# Side-chain choices in a minibinder for a DUF4258 protein

The target is a DUF4258 domain-containing protein from Bacillaceae.

Target sequence: MKCKNPKLCSKKHEKWKKNQRQFIPIGEREHELFLKYLEKKTAKLTIGKHSDKRQYQRLISTNDVNDIIKNGWVIERNFFPNDQSVSLVILGYTRTYRPIHVVCIVLNDDHWFVKTVYSPVSKEYKWANGYQDRICFCKDKEEDE

Starting binder sequence: QDVTEEQFKFIYNLFKGMILKAKSKEEIKELMHQIGAVRQEGLEGLPSKTAETIKAAALIKKMSKSSFLKLIEELDKVAKAKAKKDEEDEDN

Co-folded model of the target and the binder:
């Protein structure tokens, strides 16, 4: 499987890089703050069961998700003005070294909601630089699952 | 307290050597996954526990995010070049 519109995605990638250079540092500070609450054992991490729809999500344990949030890296930050929500994509790895993206909603400083969990390997063409750079923006209805 | 340039090159050359010894595209991909995981998983992310890999894992755990991302970027270039050369060899 590969990108259906490389020229459009290349333009979107350049915009994505420019934006994420500004937004990722904000997400890193949000992540660091959440980790302080985790260390004090006063953080709340809500992991939904909505991921029943995806085979990869069933193969990724709750322990893997916790480890990835604790030790992984913010690779993307999005702000959605319509509902004023912030999402962070955290890159990390399972104990069997599979790369995983955990998409979290920042509900507040001490409370994150795990929206979805997926492996970028299933759509490898969408990612570059060790699954850190989004390079394909073609519509895919499974993206939210 | 980031790694020095010498320490970065040590890590880079160690993993570059592993990538160049890989026998298949699948092995290259698996190795890149293991390297990416080292900061999170430490020694358990590597296929062997030699003196060099133990040192590299310790250094990776103290690397700044920017240094680690640079390491991955440079190793990804090596992996892509290796895979491309192997593909050309298959066509011969």
């Amino acid at each position: 499987m590969k990108c259906k519109n490389p020229k459009l995605c290349s333009k979107k990638h350049e915009k994505w890089k420019k934006n994420q250079r500004q937004f990722i540092p904000i997400g890193e500070r949000e992540h660091e703050l959440f980790l302080k609450y985790l260390e004090k054992k006063t953080a709340k991490l809500t992991i939904g069961k909505h991921s029943d729809k995806r085979q990869y999500q069933r193969l990724i344990s709750t322990n893997d998700v916790n480890d990835i949030i604790k030790n992984g890296w913010v690779i993307e930050r999005n702000f959605f003005p319509n509902d004023q929500s912030v999402s962070l994509v955290i890159l990390g790895y399972t104990r069997t070294y599979r790369p995983i993206h955990v998409v979290c909603i920042v509900l507040n400083d001490d409370h994150w909601f795990v929206k979805t969990v997926y492996s970028p390997v299933s759509k490898e063409y969408k990612w570059a630089n060790g699954y850190q750079d989004r390079i394909c923006f073609c519509k895919d209805k499974e993206e939210d699952e | 307290q980031d790694v020095t340039e010498e320490q970065f090159k040590f890590i880079y050359n160690l993993f570059k050597g592993m990538i160049l010894k890989a026998k298949s595209k699948e092995e290259i991909k698996e190795l890149m996954h293991q390297i990416g995981a080292v900061r999170q998983e430490g020694l358990e992310g590597l296929p062997s526990k030699t003196a060099e890999t133990i040192k590299a894992a310790a250094l990776i755990k103290k690397m700044s995010k920017s240094s680690f991302l640079k390491l991955i970027e440079e190793l990804d270039k090596v992996a892509k070049a290796k895979a491309k050369k192997d593909e050309e060899d298959e066509d011969n």

All structures and changes in binding described here are computed predictions, not measurements.

## Helix 2 near target Y93

Design 1. What does G36A do in the binder's helix 2?

Result: It ranks lower than the parent, meaning the best design so far. Binder G36 only grazes target Y93, and with alanine the binder cannot be placed reliably. There may be little room for a side chain here.

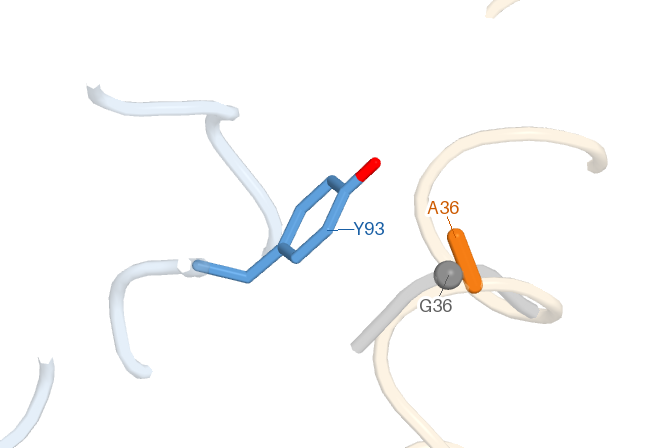
G36A beside target Y93, with the old side chain in gray, the new one in orange and the target in blue. Here and below, any dashes link polar atoms that lie close in one sampled model; a bond that most other predictions lack is treated as absent in the text.

Design 2. How does a charged residue fare there, in G36E?

Result: The calculation disfavors it. The binding mode is again uncertain, so crowding near target Y93 remains an inference.

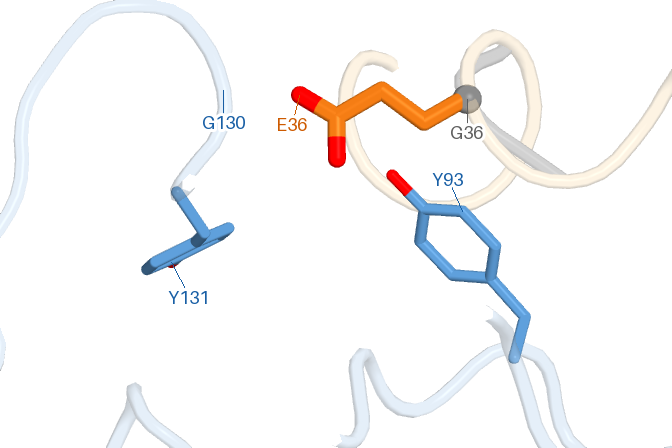
G36E laid onto the parent's pose, with target Y93, G130 and Y131.

Design 3. What follows from shortening a polar side chain with Q40S?

Result: The rank is about unchanged, and the parent stays. Binder Q40 rests against target N71 and Y93 and hydrogen-bonds to the Y93 backbone. Serine keeps only the N71 contact, but a new hydrogen bond from the binder's G45 backbone to target Y97 may compensate.

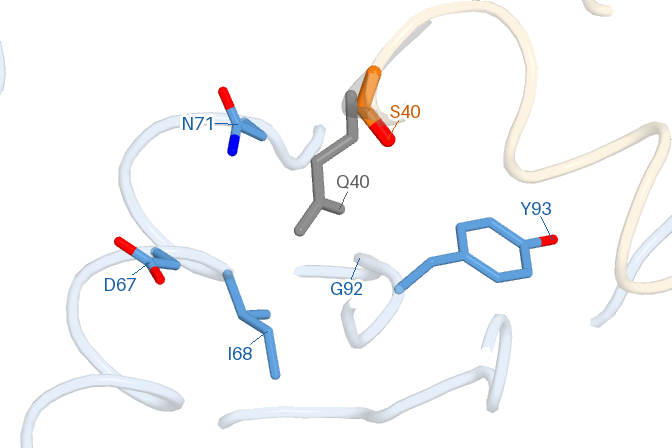
Q40S with target D67, I68, N71, G92 and Y93.

Design 4. What about R39V, next door?

Result: It underperforms in silico. Binder R39 has no lasting contact with the target and the variant has no dependable pose, so contacts do not explain this. Valine's poor fit in helices is one possible cause.

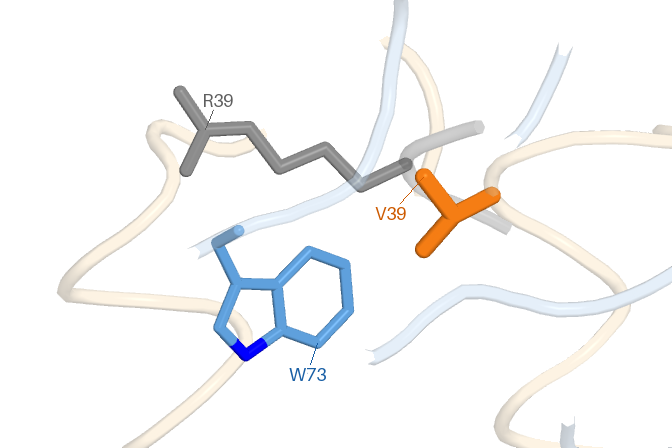
R39V with target W73.

## Lysines facing target glutamates

Design 5. How does K65T, in helix 4, compare with the parent?

Result: Weaker binding is predicted. Binder K65 forms a salt bridge with target E28, lies against W73 and hydrogen-bonds to the V74 backbone. Short, neutral threonine probably cannot do these jobs, though the variant's placement is uncertain.

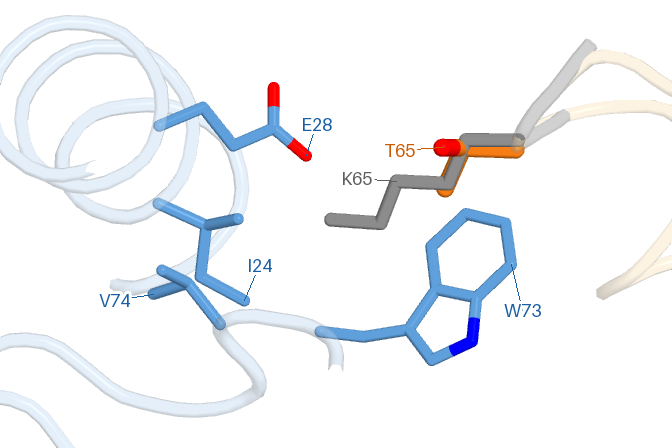
K65T laid onto the parent's pose, with target I24, E28, W73 and V74.

Design 6. What is the effect of K29L, in helix 2?

Result: This design ranks lower. Leucine cannot form the salt bridge that binder K29 makes with target E124. That loss is a plausible cause, but no trustworthy pose is available to check it.

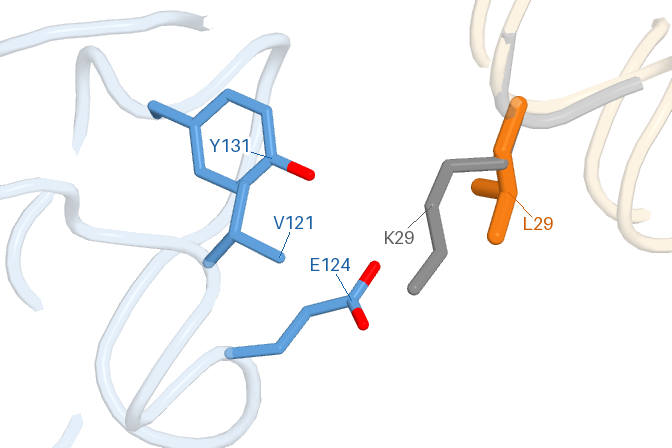
K29L laid onto the parent's pose, with target V121, E124 and Y131.

## Along target Y93 to Y97

Design 7. What happens with E41Y, in helix 2?

Result: It ranks far higher and becomes the parent. Binder E41 merely brushes target Y93, T94 and R95. Tyrosine hydrogen-bonds to their backbones and packs against them and Y97. Its ring and hydroxyl probably suit this surface of aromatic side chains and accessible backbone, without the cost of burying a charge.

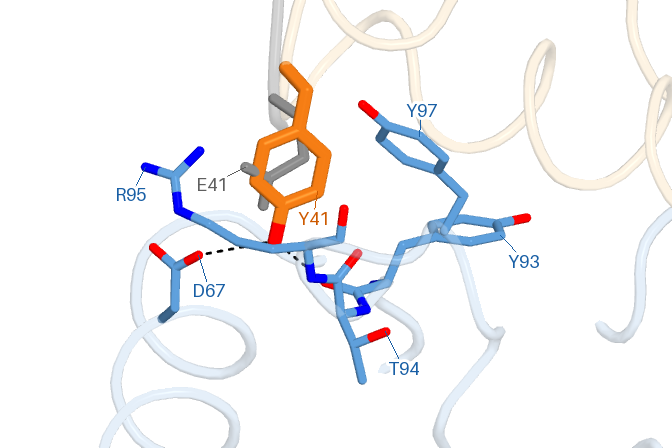
E41Y with target D67, Y93, T94, R95 and Y97.

## Helix 4 and the target loop around Q132

Design 8. With Y41 in place, what does L69R do?

Result: It is predicted to bind more tightly and is carried forward. Binder L69 packs against target W73 and Q132. Arginine keeps the Q132 packing, forms a salt bridge with target E28 and hydrogen-bonds to the V74 backbone, while its own backbone bonds to Q132. Binder K65 gives up its bond to V74 and gains a salt bridge with target E32, and binder I72 now meets Q132. A long, positive side chain seems to make fuller use of this acidic patch.

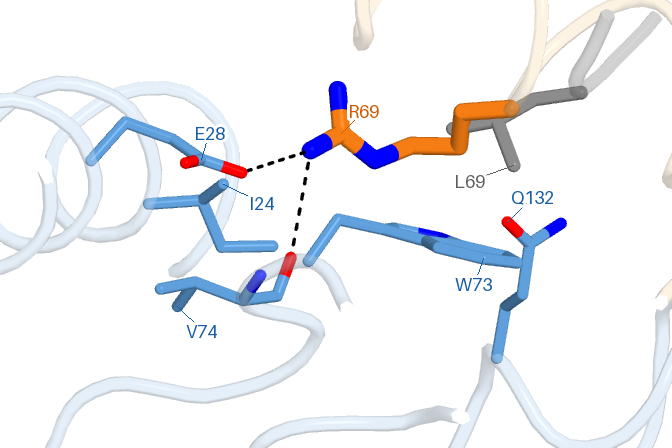
L69R with target I24, E28, W73, V74 and Q132.

Design 9. How does D76L fare, farther along helix 4?

Result: The calculation strongly disfavors it. Leucine still touches target N129 but loses the aspartate's hydrogen bond to that residue's backbone. Binder R69 also pairs with target D133 and loses its bonds to E28, V74 and Q132, a rearrangement that may account for much of the cost.

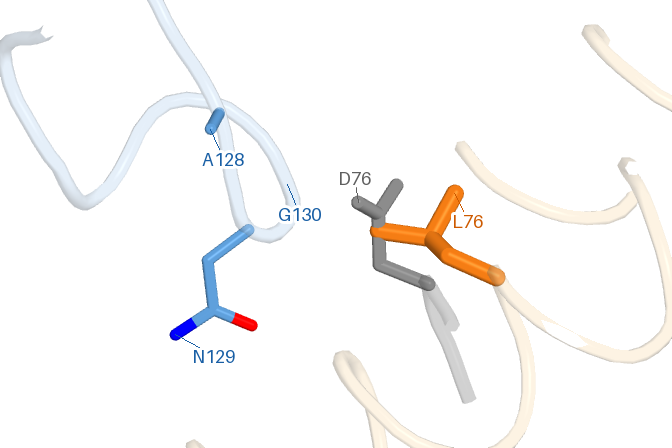
D76L with target A128, N129 and G130.

## Helix 2 against the target's aromatic residues

Design 10. Does H33N change the ranking?

Result: Hardly, so the parent stays. Binder H33 packs against target P99 and Y131 and hydrogen-bonds to Y131. Asparagine instead sits against target Y93, Y97 and P99, while binder K65 loses its salt bridge to E28. The changes appear to balance.

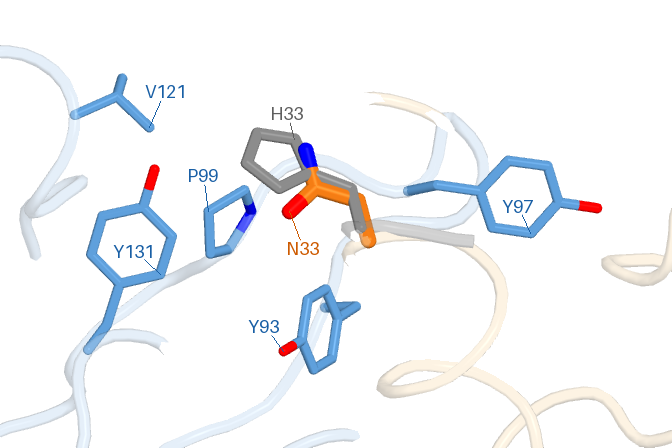
H33N with target Y93, Y97, P99, V121 and Y131.

Design 11. What does a bulky hydrophobic residue do in G36I?

Result: It ranks far lower. Isoleucine presses against target W73 and Y93, which glycine only skims. Binder H33 gains contacts with target Y93 and Y97, but binder K65 loses its salt bridges to E28 and E32. Alongside alanine and glutamate, this suggests that a side chain here disturbs the binder's close fit.

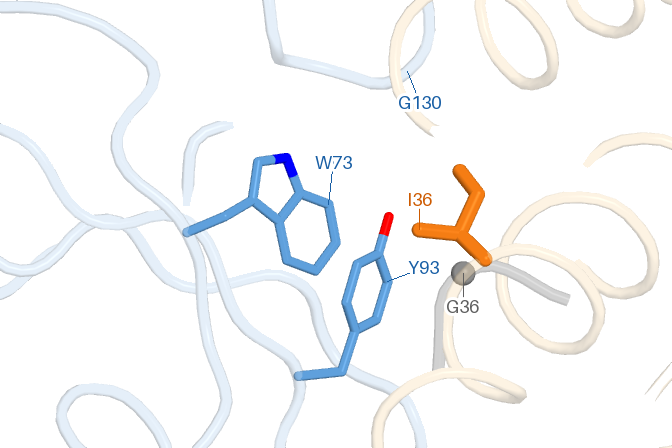
G36I with target W73, Y93 and G130.

## Helix 4 and the loop after helix 2

Design 12. How does R69Y compare with the parent?

Result: It underperforms in silico. Tyrosine packs against target W73, I75 and Q132, keeps the backbone bond to Q132 and hydrogen-bonds to D133. Binder K65 and D76 also gain bonds to the target backbone. However, the V74 bond goes, and neither position 69 nor K65 now pairs with target E28. Arginine outranks both leucine and tyrosine, so charge pairing probably matters more here than packing.

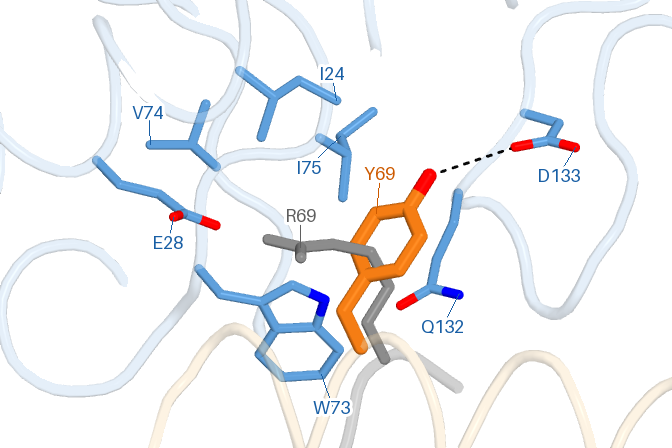
R69Y with target E28, W73, V74, I75, Q132 and D133.

Design 13. What does the loop substitution E44M do?

Result: Predicted binding is about the same, and E44 stays. In the parent, binder E44 has only marginal contact with target Y97. Methionine hydrogen-bonds to Y97 through its backbone, which requires no particular side chain.

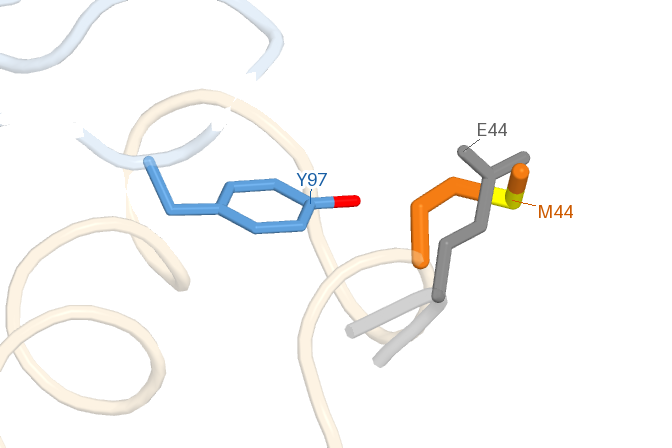
E44M with target Y97.

Design 14. Back on helix 4, how does D76H fare?

Result: It ranks about level with the parent and is not adopted. Histidine loses the hydrogen bond to the target's N129 backbone but lies against N129 and G130. Neither that bond nor the negative charge seems essential, and the contrast with leucine suggests a preference for a polar residue.

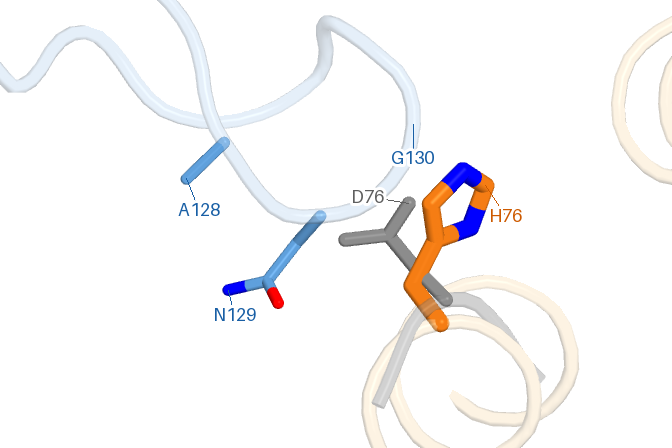
D76H with target A128, N129 and G130.

Design 15. What follows from E73H?

Result: The calculation has no clear preference, so E73 stays. Binder E73 touches and hydrogen-bonds to target N129 but sits near the like-charged D133. Histidine removes that repulsion, packs against N129 and Q132, and bonds to Q132 and D133 instead. The contacts do not explain why this brings no gain.

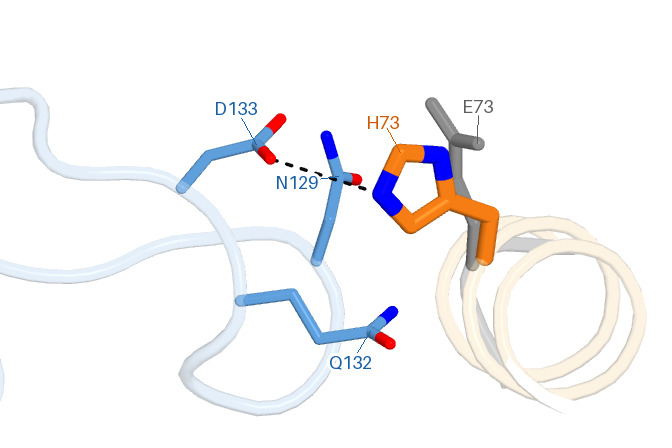
E73H with target N129, Q132 and D133.

Design 16. What does adding a methyl group to the loop do, in G45A?

Result: It outperforms the parent in silico and replaces it. Binder G45 makes a backbone hydrogen bond to target Y97, whereas alanine packs against that residue. Binder Q34 loses its Y97 contact, while binder Y41 regains a bond to the target's T94 backbone that was lost with L69R. The methyl group may help seat the loop against Y97.

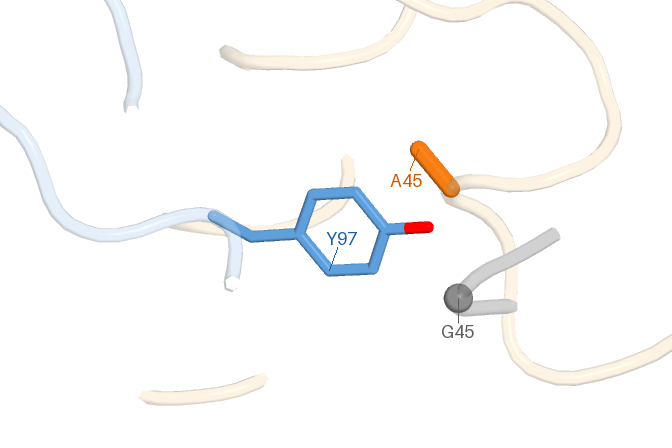
G45A with target Y97.

Design 17. How does a larger ring on helix 4 fare, in F68W?

Result: The rank barely moves, and F68 stays. Either ring rests on target W73, and with tryptophan, binder K65 loses its own W73 contact. The extra bulk seems to redistribute packing without adding to it.

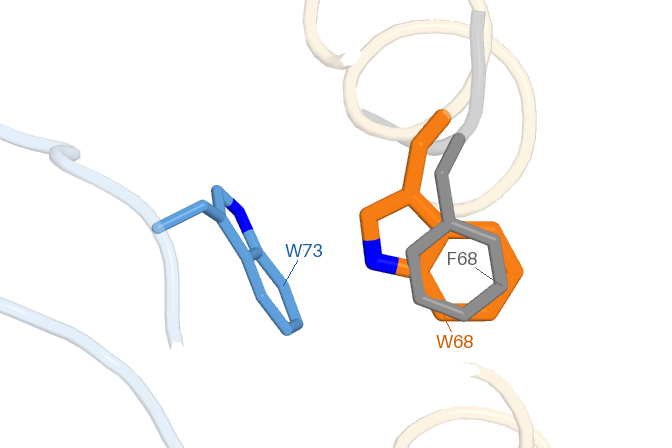
F68W with target W73.

## The whole interface

The best design is E41Y+L69R+G45A. It ranks far higher than the start, and its interface is predicted with confidence.

Final binder sequence: QDVTEEQFKFIYNLFKGMILKAKSKEEIKELMHQIGAVRQYGLEALPSKTAETIKAAALIKKMSKSSFRKLIEELDKVAKAKAKKDEEDEDN

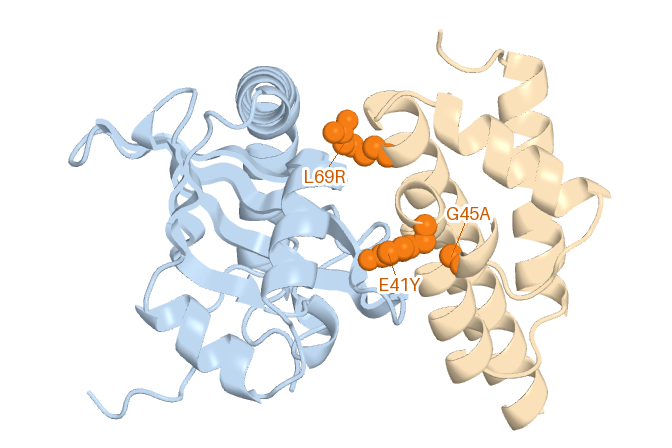
The final complex, with the target in pale blue, the binder in pale orange and the side chains of E41Y+L69R+G45A as orange spheres.

Along the target's Y93 to Y97 stretch, the predictions favor tyrosine at binder position 41, combining ring packing with hydrogen bonds to the target backbone, and alanine at 45 against Y97. They also favor long, positive side chains opposite the target's glutamates: binder K29 for E124, K65 for E32 and R69 for E28.

Binder positions 33, 40, 44 and 73 tolerate the substitutions tried, while 68 accepts either aromatic ring tested and 76 accepts aspartate or histidine. The predictions argue against replacing binder G36, removing the positive charge at 29, 65 or 69, and placing valine at 39 or leucine at 76.